Scientist: The target is a ricin B lectin domain-containing protein from Bradyrhizobium, possibly just one domain of it. The site centres on a short helix and the loop before it, and the binder is an antibody Fv.

Target sequence: MGSYIIKYKANEDFVIGVHDQAVGAPIVLRKRHAALRYIVWDIDLAAGSIRLHASDRLALAPSGNAIREARLYLQFYDAANPNQQWEFGENPGPIYSLVNRNLCIDNNNSRQQEGNPIWLYPENGTVAQKWQHVPLSGLRATDLEVEVAG

Starting design: VH: QVHLVQSGAEVKEPGSSVTVSCKASGGTFRDSVISWVRQAPGQGLEWMGGIIILYKIKTSAQRFQGRVTFTADESTTTVYMDLSSLRSDDTAVYYCARSPIIHDDEEQYEPFLGLDSWGQGTLVTVSS VL: EIVMTQSPATLSLSSGERATLSCRASRSVYNEFAWYQQKPGQAPRLLIYDVSKRATGFSARFAGSGSGTEFTLTISSLQSEDSAIYYCQQYDWLSPWTFGQGTKVEIK

Backbone model:
Amino acid sequence: MGSYIIKYKANEDFVIGVHDQAVGAPIVLRKRHAALRYIVWDIDLAAGSIRLHASDRLALAPSGNAIREARLYLQFYDAANPNQQWEFGENPGPIYSLVNRNLCIDNNNSRQQEGNPIWLYPENGTVAQKWQHVPLSGLRATDLEVEVAG
Amino acid sequence: QVHLVQSGAEVKEPGSSVTVSCKASGGTFRDSVISWVRQAPGQGLEWMGGIIILYKIKTSAQRFQGRVTFTADESTTTVYMDLSSLRSDDTAVYYCARSPIIHDDEEQYEPFLGLDSWGQGTLVTVSS
Amino acid sequence: EIVMTQSPATLSLSSGERATLSCRASRSVYNEFAWYQQKPGQAPRLLIYDVSKRATGFSARFAGSGSGTEFTLTISSLQSEDSAIYYCQQYDWLSPWTFGQGTKVEIK
């Protein structure tokens, strides 16, 4: 379990975050310089949970069932709720709903804009579904980004 | 206005460990990023890593991972750097340095500023 | 890792001349960029932060500029007390912080 930033791979100026640390706050794209309390996530890769670091009682989840086009919000964390469980593929790559693995975290309409909605959408191979989770722990900082020497 | 006072110079044998302390006074300890920067004789500045105190997030530069540990004691406003498996090329002056975390009125951004306060430095000499 | 490359390595000028120091980042660092001054036997001092904002205690002779990957420190009229080593630094909070290798400024 560690603390991460979830970068939008198509444009690394953007990360997954929120504007408010409250239940029901929409999950949106945030510019990378947003306050850390809105964009740092505690990810337990084994349990599949994604919780806000600054308020670890709040988890990234749909408000109801994990269905196509469901918007994502902060919800009270419940380890028994399968809608709050995520499967991380390759990094960078899709983040799948564990309960409905045909769906993954998707940047709505691929718009590269502060506040753009994040939702669940069928896996389609587009850049809208490509996320890089980047550890902030010094013990795991080795894979922040691989640059090809040019 | 933050003031940083470091522990005194140390002479160490290869293979041993060193702990350097850095006590902060003035300003708000929690609203600080405390970094460690070293400088070998005649060489430039090398960022080693640090702690974002408010969030308890620790980072280290890749070349020091596995050898360096950073800790903070909020009750004494003191941070510590522990460097293990010392080699002769670890001989350097070790600085702690602080960057404030600034909270805006809308609480949406917390820009880091440069390292605006530096300790006096601690010379660590590893015998050859 | 973001590599910061400074030029020139040494800049020898007469008192009163304009000094221009360059720093290039291997990828964009936006505005999280600083300059430091270090005199012999002393800790570094923050000189410029956020590309162009001067730290308290430094004369208006010091000016920072640039964007993206290219940054410049200018000393408009070099004084004897400006003899020092100057370091650039990026502090992008999503990356390990890195310093340039330094530019030594000397007065002839």

How do they meet?

Colleague: Numbering each chain sequentially, heavy CDR-H2, heavy CDR-H3 and light CDR-L3 surround target Leu36, while acidic side chains pair with target Arg32 and Arg37. All structures and binding changes here are computed predictions, unconfirmed by measurement.

Scientist: What does heavy T59N + E110W do?

Colleague: Heavy Thr59 grazes target Leu136 through Gly138. Heavy Glu110 rests on target Ala35, hydrogen-bonds to the Leu36 backbone and salt-bridges Arg37. The variant is expected to hurt, and has no reliable pose. Losing the charge pair is a plausible cause, though neither substitution is isolated.

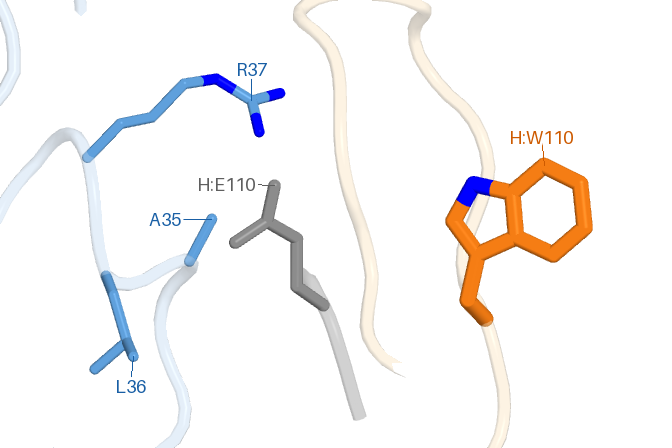
Heavy E110W is overlaid on the earlier pose, with the old side chain gray, the new one orange, and target Ala35, Leu36 and Arg37 blue. The close-ups each come from a single predicted structure, whose polar contacts are dashed; the description keeps to bonds found in a majority of the models.

Scientist: And heavy Y109T + light K53N?

Colleague: Heavy Tyr109 in CDR-H3 lies against target His33 and Ala34, while light Lys53 has no lasting contact. This is predicted to bind far more tightly and becomes the working design. Heavy Thr109 keeps target His33, and the pose shifts: heavy Asp105 pairs with target Arg37 and heavy Gln108 hydrogen-bonds to target Tyr38, though heavy Glu107 loses its backbone bond. The smaller side chain may let the loop resettle.

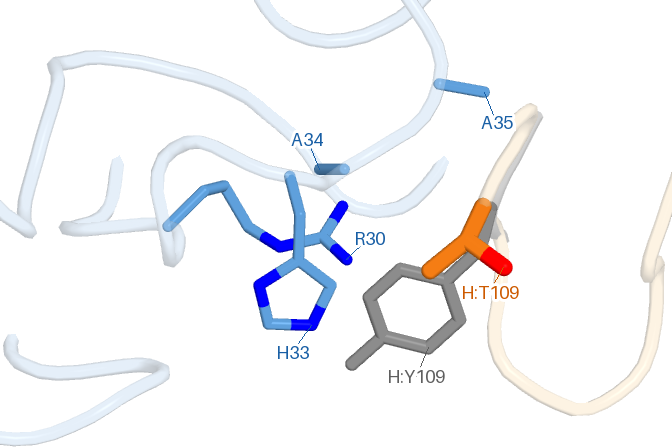
Heavy Y109T is shown with target Arg30, His33, Ala34 and Ala35.

Scientist: What about heavy K58P + H103D?

Colleague: Heavy Lys58 in CDR-H2 now has no stable contact, and heavy His103 in CDR-H3 brushes target Arg37. The pair is expected to hurt badly. No dependable pose emerges to explain why.

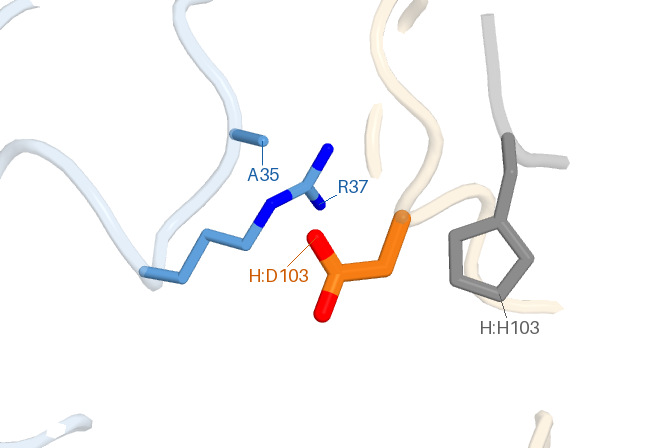
Heavy H103D is overlaid on the earlier pose near target Ala35 and Arg37.

Scientist: Heavy Y55Q + K58L + T109F?

Colleague: Heavy Tyr55 lies against target Leu36 and Arg37, with its backbone bonded to target His53. Heavy Lys58 is unengaged, and heavy Thr109 meets target His33. Predicted binding is far weaker, with the pose uncertain. Removing the CDR-H2 ring or restoring bulk in CDR-H3 could be responsible.

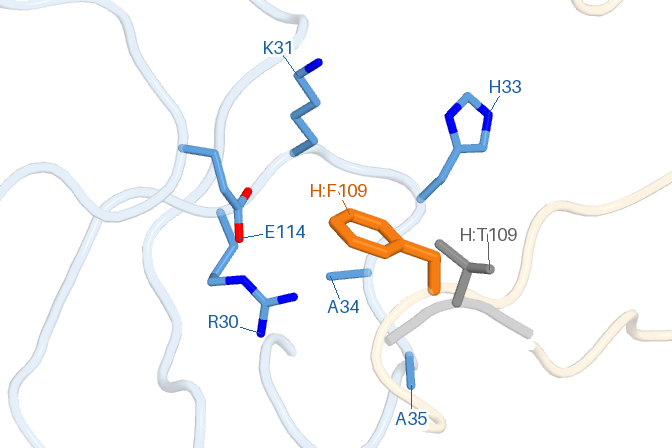
Heavy T109F is shown near target His33, Ala34 and Ala35.

Scientist: How does heavy D105E + light E32Y + light W93I fare?

Colleague: Heavy Asp105 pairs with target Arg37, light Glu32 grazes target Arg32, and light Trp93 covers target Ile5, Leu36, Ile39 and Leu136. The combination is expected to help and is carried forward. Heavy Glu105 keeps the salt bridge, light Tyr32 skims target Arg32 and His33, and light Ile93 retains only target Leu36. A compact hydrophobic residue apparently suffices there, but the contacts do not explain the gain.

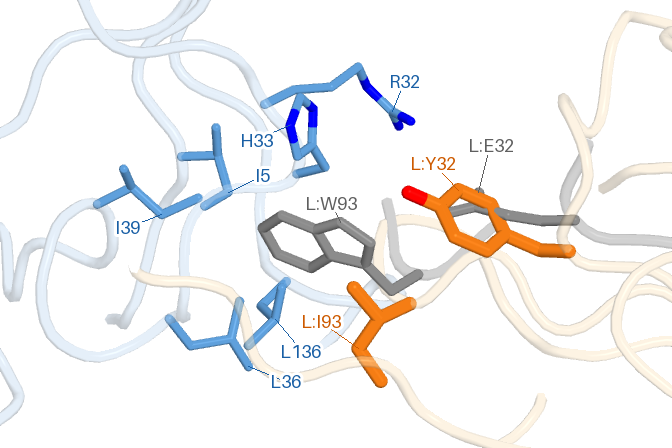
Light W93I + E32Y is shown with target Ile5, Arg32, His33 and Leu36.

Scientist: And heavy K56N + H103D?

Colleague: Heavy Lys56 lightly touches target Leu144 and Glu145, as heavy His103 does target Arg37. The variant is predicted to bind more weakly. The pose shifts, and heavy Asp103 salt-bridges target Arg37, but heavy Asn56 holds no contact. Losing a positive charge near an acidic stretch of the target may outweigh the new pair.

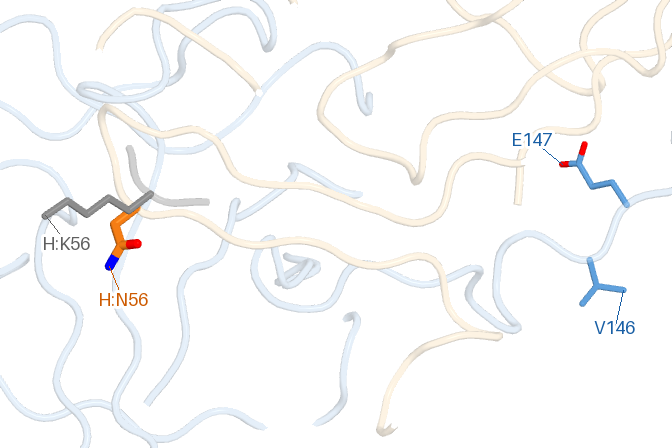
Heavy K56N is shown with target Val146 and Glu147.

Scientist: What of heavy I34F + K58P + H103D?

Colleague: Heavy Ile34 in CDR-H1 has no lasting contact, heavy Lys58 skims target Leu139, Asp143 and Leu144, and heavy His103 grazes target Arg37. This is expected to hurt. Yet heavy Pro58 rests on target Leu144, heavy Asp103 pairs with target Arg37, and heavy Glu110 bonds to the target Leu36 backbone. The cost may lie within the antibody, from added bulk or a constrained backbone.

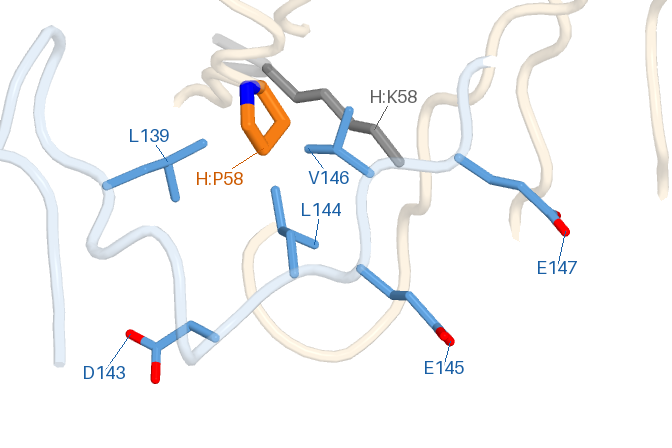
Heavy K58P is shown with target Leu139, Asp143 and Leu144.

Scientist: Heavy I57G + heavy T59L + light Y32N?

Colleague: Heavy Ile57 sits against target His53 and Leu136. Heavy Thr59 brushes target Leu136 and Ser137, and light Tyr32 brushes target Arg32 and His33. Binding is predicted to be much weaker, without a trustworthy pose. Glycine removes a hydrophobic side chain and loosens the backbone, which probably contributes.

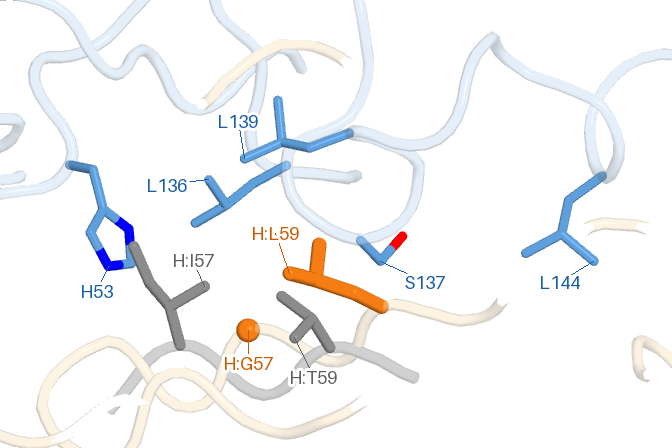
Heavy I57G + T59L is shown with target His53, Leu136 and Ser137.

Scientist: What happens with heavy K56N + K58P + H103D?

Colleague: Both heavy-chain lysines skim the target around Leu144, and heavy His103 grazes target Arg37. The variant is expected to hurt. In a shifted pose, heavy Asn56 is unengaged and heavy Pro58 just reaches target Ser137. The heavy Asp103 salt bridge and heavy Glu110 backbone bond appear again, but perhaps cannot offset losing the lysines.

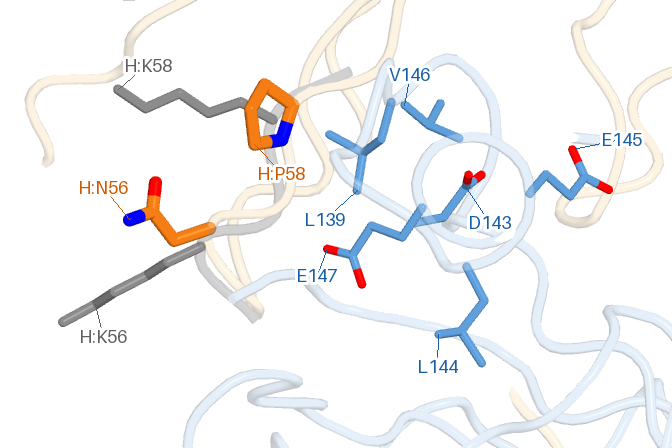
Heavy K58P + K56N is shown near target Asp143, Leu144 and Glu145.

Scientist: And heavy I57L + light Y32N + light D92N?

Colleague: Heavy Ile57 contacts target His53 and Leu136, light Tyr32 skims target Arg32 and His33, and light Asp92 salt-bridges target Arg32. This is predicted to bind far more weakly. Heavy Leu57 keeps the same partners, light Asn32 grazes only target His33, and light Asn92 offers target Arg32 just a hydrogen bond. Neutralizing that pair is a likely cost, although both variants containing light Y32N fare poorly.

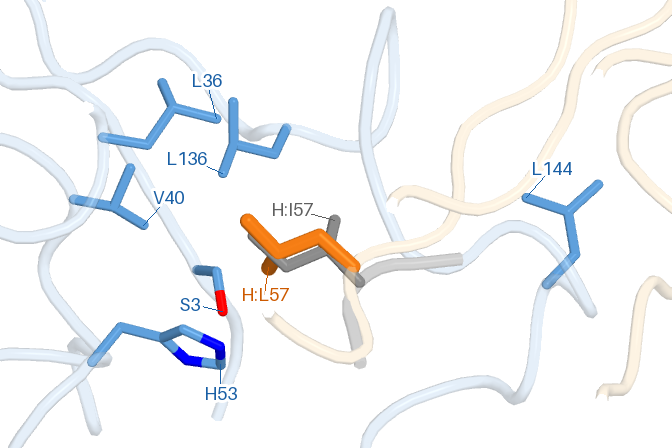
Heavy I57L is shown with target Leu36, His53 and Leu136.

Scientist: How about heavy I34Y + Y55D?

Colleague: Heavy Ile34 is unengaged, while heavy Tyr55 covers target Leu36 and Arg37 and bonds to target His53. The pair is expected to hurt greatly. Heavy Asp55 keeps only the backbone bond, and heavy Tyr34 gains no contact. Although heavy Ile57 now reaches target Leu36, the lost aromatic surface probably matters more.

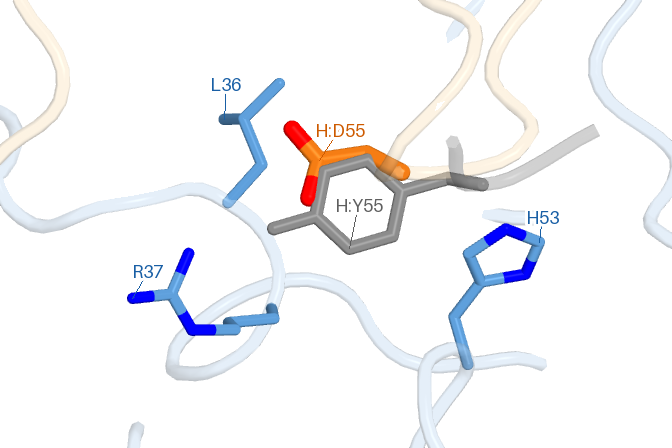
Heavy Y55D is shown with target Leu36, Arg37 and His53.

Scientist: Heavy H103D + heavy L115M + light S95N?

Colleague: Heavy His103 brushes target Arg37, and neither heavy Leu115 nor light Ser95 has a stable contact. The variant is predicted to bind more tightly and becomes the working design. Heavy Asp103 salt-bridges target Arg37, heavy Glu110 bonds to the target Leu36 backbone, light Asn95 grazes target Arg32, and heavy Met115 stays unengaged. The added acid may pay off when the CDR-H2 lysines remain, though its companion substitutions could also supply the gain.

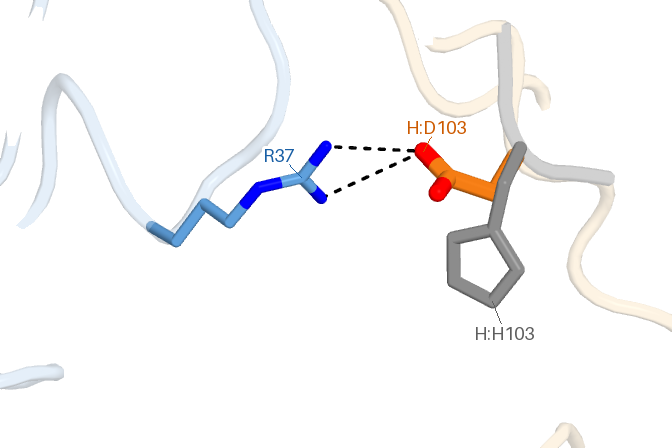
Heavy H103D is shown with target Arg37.

Scientist: What does heavy I34F + heavy K58P + light Y91N do?

Colleague: None of these residues holds a target contact in the working design. Changing them is expected to hurt. The pose shifts and heavy Pro58 meets target Leu144, while the others remain unengaged. They may normally support the binding loops from within.

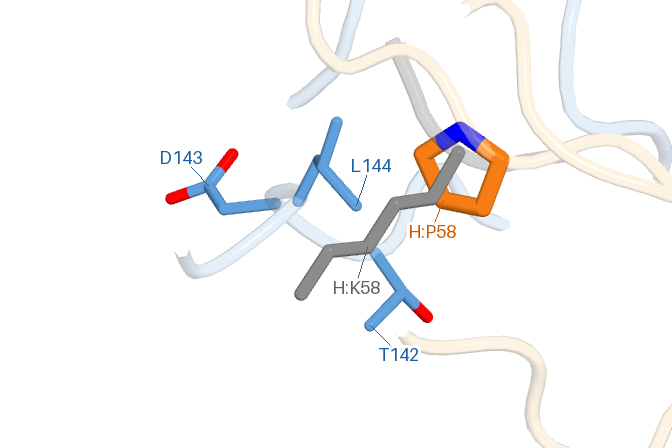
Heavy K58P is shown with target Thr142, Asp143 and Leu144.

Scientist: And heavy I52M + light P96T?

Colleague: Heavy Ile52 just reaches target Leu36, and light Pro96 has no lasting contact. Predicted binding is weaker, even though heavy Met52 settles against target Leu36 and heavy Tyr55 against target His53. Those contacts do not explain the loss, but removing proline might loosen CDR-L3.

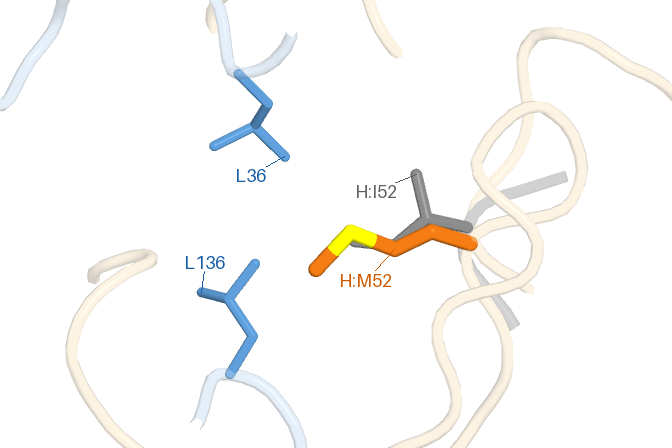
Heavy I52M is shown with target Leu36 and Leu136.

Scientist: What about heavy T28S + K58P + P111T?

Colleague: None of the original residues consistently touches the target. Binding is predicted to stay about the same, so the working design stands. Heavy Pro58 skims target Leu136 and Ser137, and heavy Tyr55 gains a hydrogen bond to target Arg37. That proline therefore seems tolerable in some combinations.

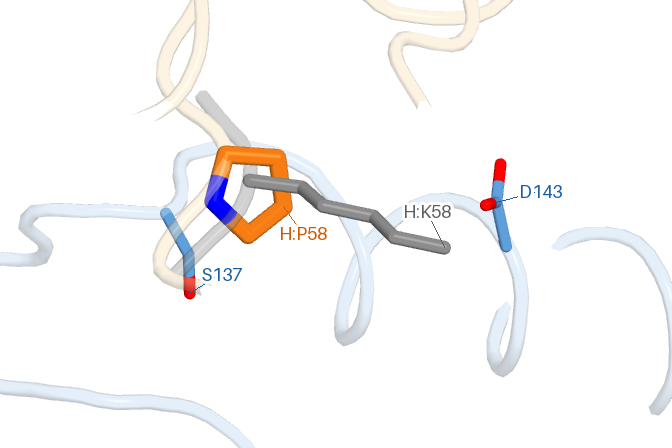
Heavy K58P is shown with target Ser137 and Asp143.

Scientist: Heavy K56N + heavy K58P + light Y91N?

Colleague: These residues also lack stable target contacts. The variant is expected to hurt substantially. Heavy Pro58 grazes target Leu136 through Gly138. Heavy Ile52 meets target Leu36 and CDR-H3 gains backbone bonds to target Arg37, but heavy Glu110 loses its salt bridge and heavy Phe112 leaves target Leu36. This suggests an indirect disturbance of the central interface.

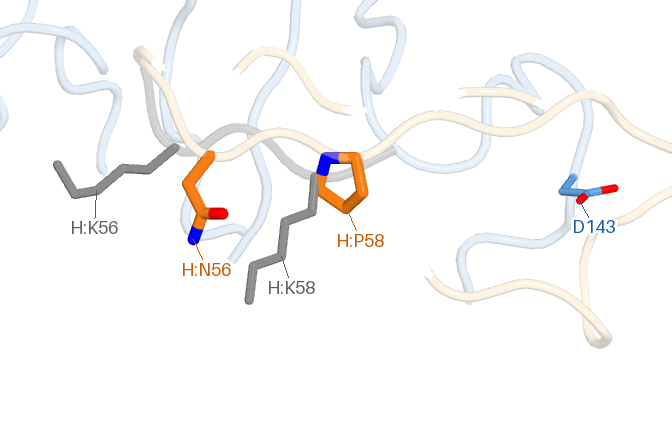
Heavy K58P + K56N is shown with target Asp143.

Scientist: Which design comes out best overall?

Colleague: The one carrying heavy H103D + D105E + Y109T + L115M and light E32Y + K53N + W93I + S95N. It is predicted to bind far more tightly than the start, with a confidently modelled interface.

Final design: VH: QVHLVQSGAEVKEPGSSVTVSCKASGGTFRDSVISWVRQAPGQGLEWMGGIIILYKIKTSAQRFQGRVTFTADESTTTVYMDLSSLRSDDTAVYYCARSPIIDDEEEQTEPFLGMDSWGQGTLVTVSS VL: EIVMTQSPATLSLSSGERATLSCRASRSVYNYFAWYQQKPGQAPRLLIYDVSNRATGFSARFAGSGSGTEFTLTISSLQSEDSAIYYCQQYDILNPWTFGQGTKVEIK

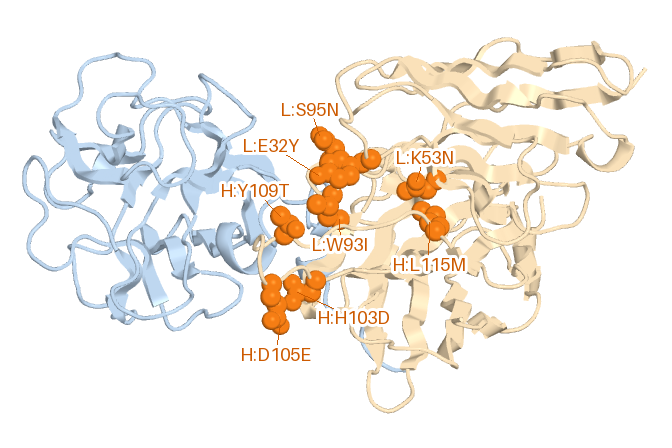
The final complex shows the target in pale blue and the binder in pale orange, with side chains that differ from the start as orange spheres.

Scientist: So what does this target want from a binder?

Colleague: The predictions favor acids facing its arginines: heavy Asp103 and Glu110 at target Arg37, and light Asp92 at target Arg32. They favor hydrophobic cover for target Leu36 from heavy Tyr55, heavy Phe112 and light Ile93, flanked by heavy Ile57 on target His53 and Leu136 and light Leu94 on target Ile5. Polar heavy Gln108 hydrogen-bonds to target His19, Arg30 and Ala35, and small heavy Thr109 seems to suit target His33.

They disfavor variants that remove heavy Glu110 or light Asp92, strip the ring from heavy Tyr55, or reduce heavy Ile57 to glycine. Variants changing heavy Ile34, heavy Lys56 or light Tyr91 also lose predicted affinity, despite little direct contact. Since the substitutions come in groups, each preference is an inference, and an added contact alone does not ensure tighter predicted binding.